Q: The target is a bacterial HicB-like antitoxin domain-containing protein: MNEKMIEYTVIYERGQTNWGAYVPDLPGCVSIGDTLAEVQENIKEAIALYLEVLKEDGQPIPEPSTEVGKVAVTI

The starting antibody Fv, with heavy (HC) and light (LC) chains each numbered sequentially, is: VH: QITLKESGPTLVKPTQTLTLTCTFSGFKVSKAKLGLSWIRQPPGKALEWLASIDLDGETYNNPSLKSRLTVTKDTSKNQVVLTMTNMDPVDTATYYCARGFKYILFGGRFDIWGQGTLVTVSS VL: DIQMTQSPSSLSTSVGDRVTITCRASQDLFYFFAWYQQKPGKAPKLLIYAANRLSSGVASRFSGSGSGTDFTFTISSLQPEDVATYFCQQAYRQLLTFGQGTKLEIK

Predicted complex (target, then binder):
């Protein structure tokens, strides 16, 4: 029996003294931490809880639809 | 339709303990994935967060008041209860309960509020 | 800890005008920020959450911006029913604080 896995794109932003994260395909799903490692753990918990609330409210689970990339340019 | 309602005494004497109850309608607190918070507002002044209790029963108190505050959850009565000791006239305020989430979800928002109850602390 | 400065404390303007209210935090809050409307004798009503997301059932003339230390709340065209006090709120970690409020009136 295979567990269903869904992967959401997470965007991490460095602040002056901390880190923020948000999930483009889950509006309002955000997290913060003092280090990148901390915010990575916190956004995982946030996603799990976000999806649980959607299920309890009878709302559909959004499909992941965001891709990220890097484009090299000379400045 | 989900609603919250505060109940308790409206007049308290200095040094007494205030007990306020927040009662839920439209869902059961035992099935909520939500945190509950107590917030007060002195007449004409800003809102002040007092305490929160999350879905796991963990409590968080405003550090400036933490020794005076206790928040408990009674799932059998669909209620959250605030106890605040040693009341003083400066504690005169409208007391609200509000539904919210941990800071890691929804930006720490309060999306459903009770109507509030005015508590006057007077000798 | 985190200090919040909301400005202005009061504002009087005309129907149809653009209204701007700001909050400044002493630390990066990213998107851990919300805006509330409160009418006399009523509980606060959530308008904006996660700094820039419109709460359900809220009119589209309301908006929020900011993702660091400076947060702005805007009413694009003031309506008579928008007379109220407006509060910002932060929830960095487990500490929750509200701004002092901006009382909005119509001339």
């Amino acid at each position: 029996m295979n567990e269903k896995m869904i992967e959401y794109t997470v965007i991490y932003e460095r602040g002056q003294t901390n880190w923020g994260a948000y999930v483009p395909d889950l509006p309002g799903c955000v997290s913060i931490g003092d280090t990148l490692a901390e915010v990575q753990e916190n956004i995982k918990e946030a996603i799990a809880l976000y999806l649980e609330v959607l299920k309890e409210d009878g709302q559909p689970i959004p499909e992941p639809s965001t891709e990220v990339g890097k484009v090299a340019v000379t400045i | 339709q989900i609603t919250l309602k505060e109940s308790g005494p409206t007049l308290v004497k200095p040094t007494q303990t205030l007990t306020l109850t927040c009662t839920f309608s439209g869902f059961k607190v035992s099935k909520a994935k939500l945190g509950l918070s107590w917030i007060r507002q002195p007449p004409g002044k800003a809102l002040e967060w007092l305490a929160s209790i999350d879905l796991d029963g963990e409590t968080y108190n405003n550090p400036s008041l933490k020794s005076r505050l206790t928040v408990t959850k009674d799932t059998s009565k669909n209620q959250v209860v605030l106890t605040m000791t040693n009341m003083d006239p400066v504690d005169t305020a409208t007391y609200y309960c509000a539904r919210g989430f941990k800071y890691i979800l929804f930006g720490g928002r309060f999306d459903i509020w009770g109507q509030g109850t005015l508590v006057t602390v007077s000798s | 800890d985190i200090q919040m400065t909301q400005s202005p404390s009061s504002l009087s303007t005309s129907v149809g005008d653009r209204v701007t209210i700001t909050c400044r935090a002493s630390q990066d809050l990213f998107y851990f920020f919300a805006w509330y409307q409160q009418k006399p004798g009523k509980a606060p009503k959530l308008l904006i959450y996660a700094a820039n997301r419109l709460s359900s059932g809220v009119a589209s003339r309301f908006s929020g911006s900011g993702s660091g230390t400076d947060f702005t709340f805007t009413i694009s065209s003031l309506q008579p029913e928008d007379v109220a006090t407006y509060f910002c709120q932060q929830a960095y970690r487990q500490l929750l604080t509200f701004g002092q409020g901006t009382k909005l009136e119509i001339k």

A: Every structure and binding outcome here is a computed prediction, not a measurement.

Q: The first step makes HC K33R and LC Y31R. The lysine lies against target L49 and E52, the tyrosine against target Y22 and V30. What happens?

A: The pair is predicted to be neutral, so the starting design remains the baseline. HC R33 forms a salt bridge with target E45, and LC R31 forms one with target E13 while keeping the tyrosine's packing partners. Exposed charge pairs may gain little over contact with water.

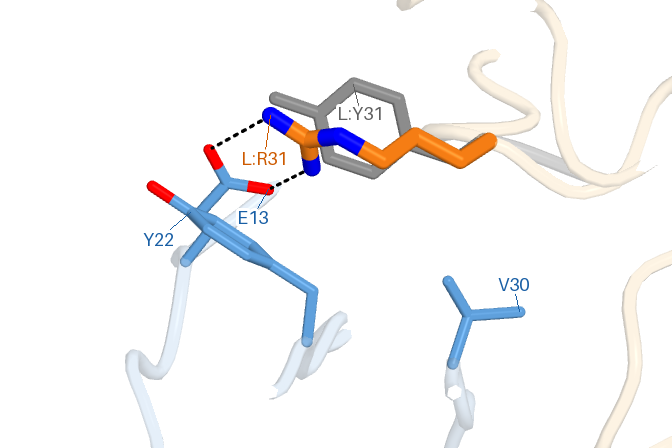
LC Y31R is shown with target E13, Y22 and V30, the old side chain gray, the new orange and the target residues blue. These views use one predicted model apiece and draw its polar contacts as dashes; the discussion ignores those that don't recur across predictions.

Q: What about HC L105V and LC Y92I, where the old residues touch target A46 and I32, respectively?

A: The variant ranks about level and is not kept. Both new side chains hold the same partners, suggesting that smaller hydrophobic groups suffice.

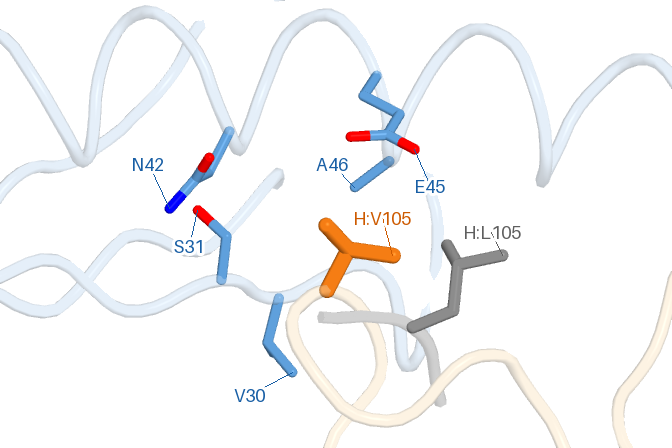
HC L105V appears with target V30, S31, N42, E45 and A46, the old binder overlaid on the new pose.

Q: Next come HC I104W and LC F30T. The isoleucine grazes target V30, S31 and N42, while the phenylalanine covers target E13 to G15, N18 to G20, and I32.

A: This comes out behind in the prediction, with no reliable pose. Threonine probably cannot cover the ring's broad patch, though the bulky tryptophan could also contribute.

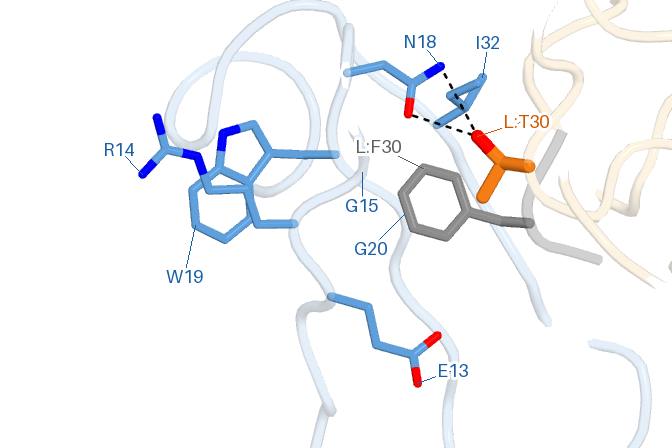
LC F30T is shown with target E13 to G15, N18 to G20, and I32.

Q: How do HC K33T and HC L105Y fare, replacing the lysine on target L49 and E52 and the leucine on target A46?

A: They are predicted to be tolerated, leaving the baseline unchanged. HC T33 still touches target L49. HC Y105 lies along target N42, E45, A46 and L49, hydrogen bonding to E45 and, backbone to backbone, to target V30. These added contacts do not explain the level result.

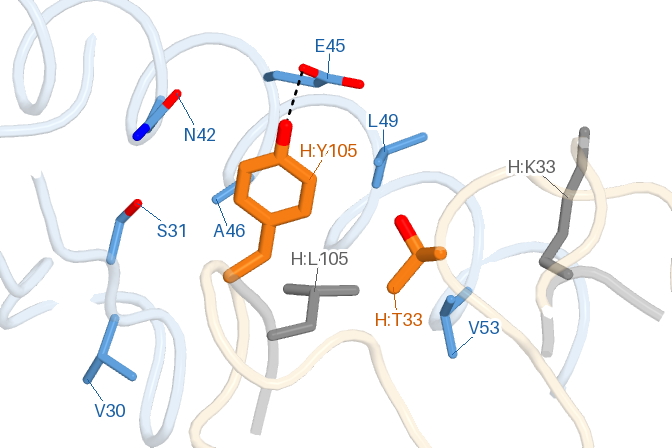
HC L105Y and HC K33T appear with target V30, N42, E45, A46 and L49.

Q: And LC Q27H with LC Y31N? The glutamine has no consistent target contact, and the tyrosine rests on target Y22 and V30.

A: That design ranks worse and cannot be placed with confidence. Since arginine is tolerated at LC 31, asparagine may be too short to preserve the packing, although the histidine's effect is not separated out.

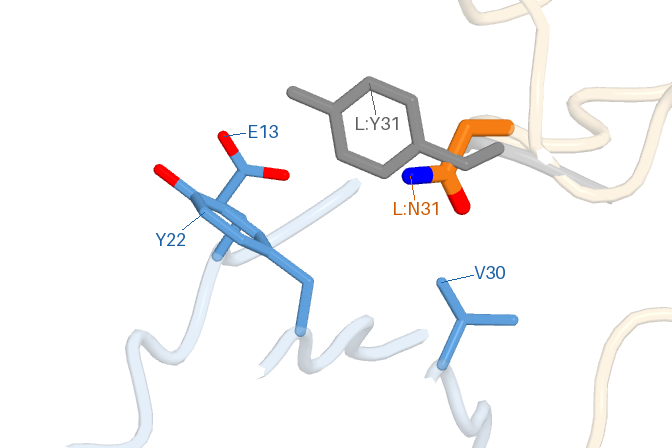
LC Y31N is shown with target E13, Y22 and V30.

Q: Now take HC I104Y and HC L105V. The isoleucine brushes target V30, S31 and N42, and the leucine meets target A46.

A: The prediction is neutral, and neither is carried forward. HC Y104 packs against target N42 and E45, hydrogen bonding to E45 and through its backbone to target S31. HC V105 touches target E45 and A46. Meanwhile LC F30 loses target I32 and LC Y31 loses target Y22, so gains and losses may cancel.

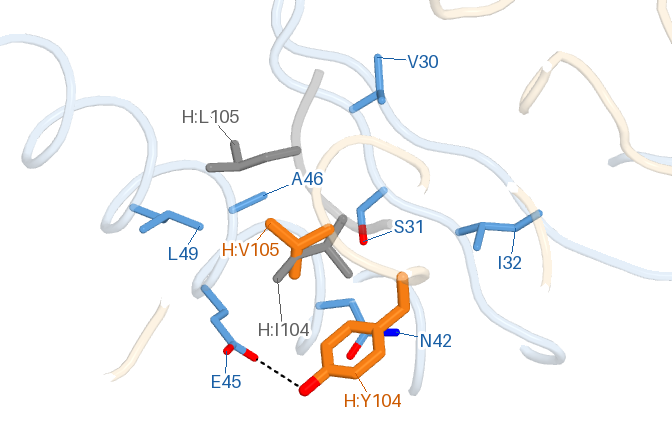
HC I104Y and HC L105V appear with target S31, I32, N42, E45 and A46.

Q: What of HC G107K and LC Y31T? The glycine only skims target V30, while the tyrosine sits on target Y22 and V30.

A: Together they are predicted to be damaging, and no dependable pose emerges. Another short side chain at LC 31 may lose packing, or replacing glycine may strain the CDR-H3 loop.

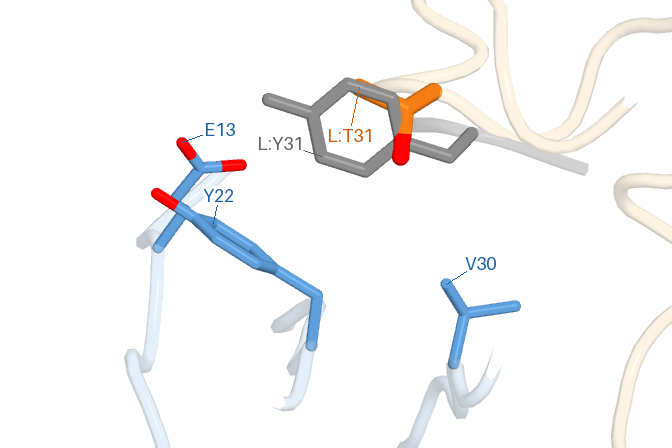
LC Y31T is shown with target E13, Y22 and V30.

Q: The next step pairs HC F101L with LC R93V. The phenylalanine lightly contacts target V53, and the arginine forms salt bridges with target D34 and E38.

A: It ranks worse than the baseline, with a pose too uncertain to interpret. Valine cannot pair with those acidic residues, which is a plausible cause, but losing the HC ring may matter too.

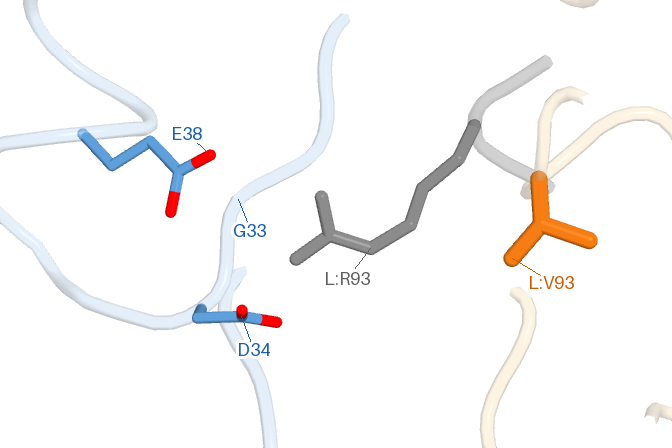
LC R93V appears with target G33, D34 and E38, the variant overlaid on the earlier pose.

Q: What follows from HC I104T and LC Y92G? The isoleucine just reaches target V30, S31 and N42, and the tyrosine leans on target I32.

A: They come out about even in the prediction, so the baseline stands. The backbone of HC T104 hydrogen bonds to target S31, while LC G92 scarcely reaches target I32. The tyrosine ring therefore seems dispensable.

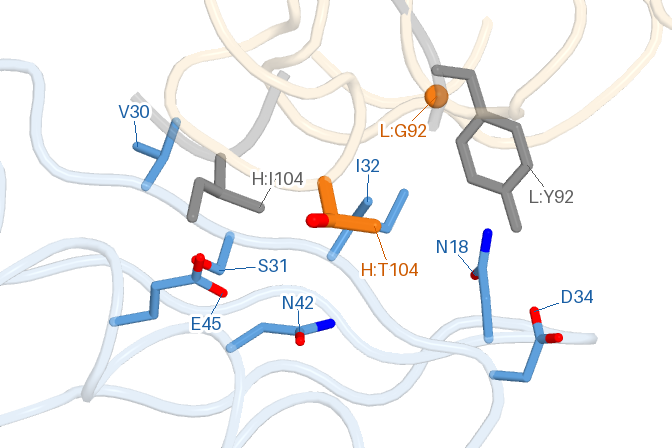
HC I104T and LC Y92G are shown with target V30, S31, I32 and N42.

Q: How about HC L105K and HC F106H, replacing hydrophobic contacts with target A46 and Y50, respectively?

A: This pair is predicted to be tolerated but is not adopted. HC K105 makes a salt bridge with target E45. HC H106 hydrogen bonds to target S31 and E45 and lies against N42, E45 and A46. Polar contacts may be making up for lost hydrophobic ones.

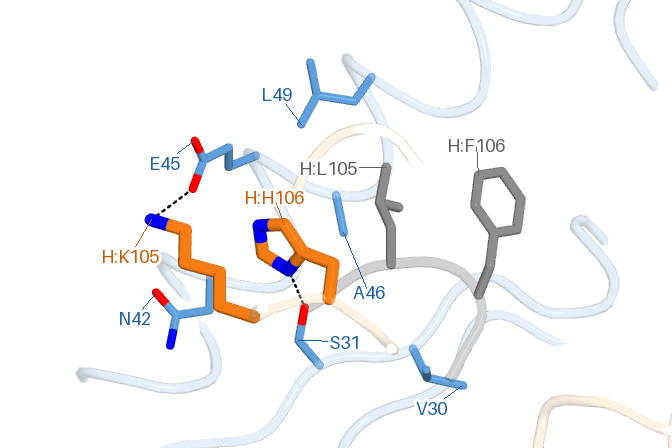
HC F106H and HC L105K appear with target S31, N42, E45 and A46, the old binder overlaid on the new pose.

Q: Consider HC K102Y with LC Y92V. The lysine has a salt bridge to target E45, and the tyrosine contacts target I32.

A: The ranking hardly moves, and the baseline stays. LC V92 retains target I32, while HC Y102 finds no lasting partner, suggesting that this salt bridge contributes little.

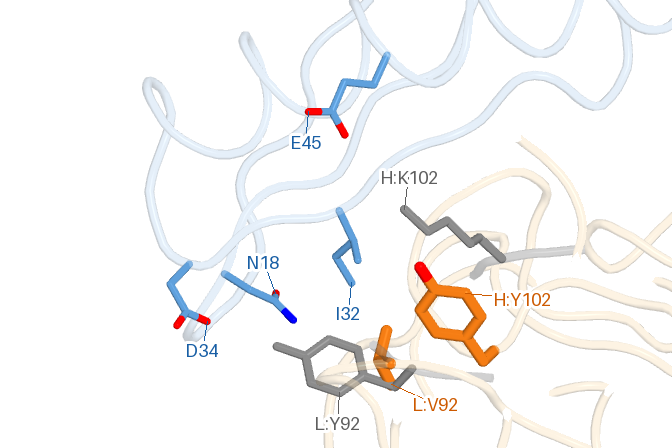
LC Y92V and HC K102Y are shown with target N18, I32, D34 and E45.

Q: What if HC K33R and HC L105K come together? The old lysine touches target L49 and E52, the leucine target A46.

A: The combination is predicted to be neutral and is set aside. HC R33 has no stable contact, and HC K105 only grazes target N42. Neither repeats its earlier salt bridge to target E45, so those pairings appear to depend on context.

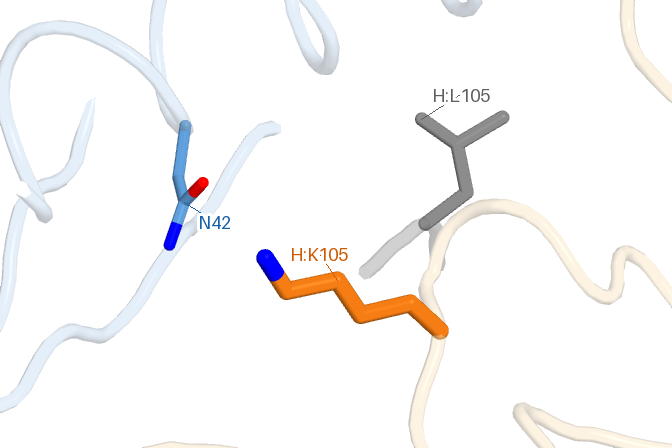
HC L105K appears with target N42, the old binder overlaid on the new pose.

Q: And LC F30W with LC Y49W? The phenylalanine spans target E13 to G15, N18 to G20, and I32, and the framework tyrosine touches target G28.

A: They rank alongside the baseline, which is retained. LC W30 covers the same patch except target I32 and hydrogen bonds to target N18, while LC W49 stays on target G28. A larger aromatic face can apparently do the same job.

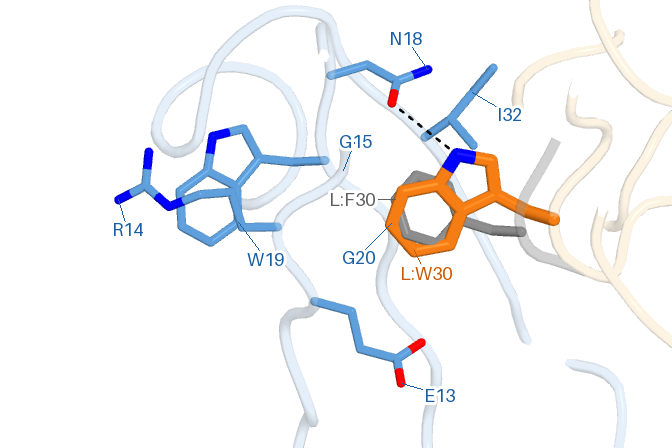
LC F30W is shown with target E13 to G15, N18 to G20, and I32.

Q: Next are HC G35V and LC F32Y. The glycine has no regular target partner, and the phenylalanine lies on the target strand at V30, S31 and I32.

A: This step is predicted to be beneficial, and both substitutions enter the baseline. LC Y32 keeps the packing and adds a hydrogen bond to the backbone of target I32, plausibly satisfying an exposed polar group on the strand. HC V35 makes no persistent contact but might help indirectly, so neither earns sole credit.

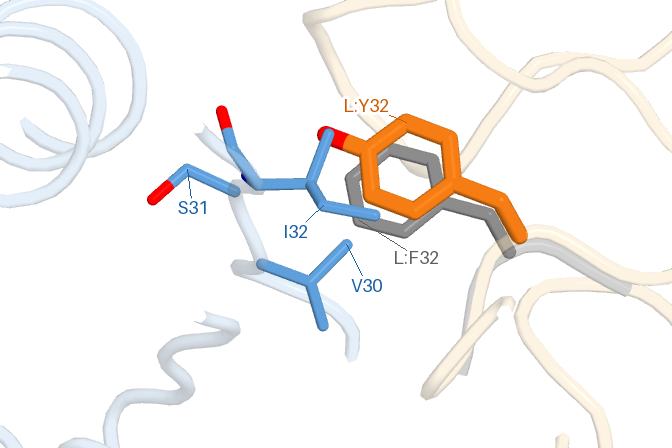
LC F32Y appears with target V30, S31 and I32.

Q: On that baseline, what do LC L29N and LC R53P do? The leucine brushes target I32, and the arginine rests against target P27.

A: They come out far ahead in the prediction, and both are kept. LC N29 still only brushes target I32 and LC P53 rests on target P27, so local contacts do not explain the gain. Elsewhere, HC V29 and HC F101 now pack against target V53, and the HC S30 backbone hydrogen bonds to target E56. HC I104, LC D28 and LC F30 lose contacts with target N42, Q16 and R14, respectively. Altered loop shapes may let the Fv settle differently against the helix.

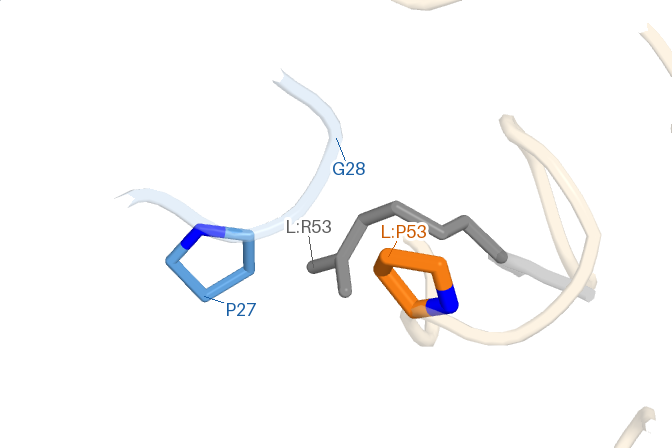
LC R53P is shown with target P27 and G28.

Q: Which design is best overall?

A: The one carrying HC G35V, LC L29N, LC F32Y and LC R53P ranks far better than the start and has a confidently predicted interface: VH: QITLKESGPTLVKPTQTLTLTCTFSGFKVSKAKLVLSWIRQPPGKALEWLASIDLDGETYNNPSLKSRLTVTKDTSKNQVVLTMTNMDPVDTATYYCARGFKYILFGGRFDIWGQGTLVTVSS VL: DIQMTQSPSSLSTSVGDRVTITCRASQDNFYYFAWYQQKPGKAPKLLIYAANPLSSGVASRFSGSGSGTDFTFTISSLQPEDVATYFCQQAYRQLLTFGQGTKLEIK

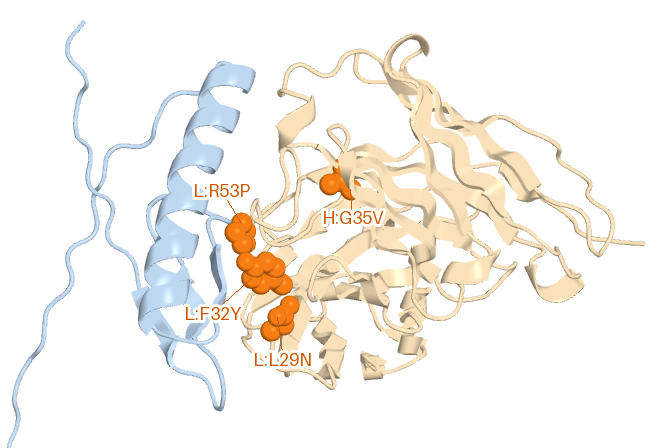
The whole final complex is shown with the target pale blue, the binder pale orange and side chains that differ from the start as orange spheres.

Q: What does this target want from a binder?

A: The predictions favor aromatic coverage of its strands and neighboring loops. That means phenylalanine or tryptophan at LC 30, tyrosine or a long arginine at LC 31 over target Y22 and V30, and a ring at LC 32 along target V30 to I32. Tyrosine there is favored together with HC V35, though its added hydrogen bond is not evident in the final model. LC Y49, A50 and P53 cover target P27 and G28, and the largest predicted gain comes with LC P53 and N29 jointly.

On the target helix, the best model sets hydrophobic HC V29, F101, I104, L105 and F106 around target A46, L49, Y50 and V53, while HC K33 pairs with target E52 and E56. HC 33, HC 105 and LC 92 accept varied side chains, and extra salt bridges to target E45 bring no evident predicted benefit.

The predictions disfavor short polar residues at LC 30 or 31, as well as HC F101L with LC R93V. Each warning rests on paired substitutions, so HC I104W, HC G107K and LC Q27H also remain suspect.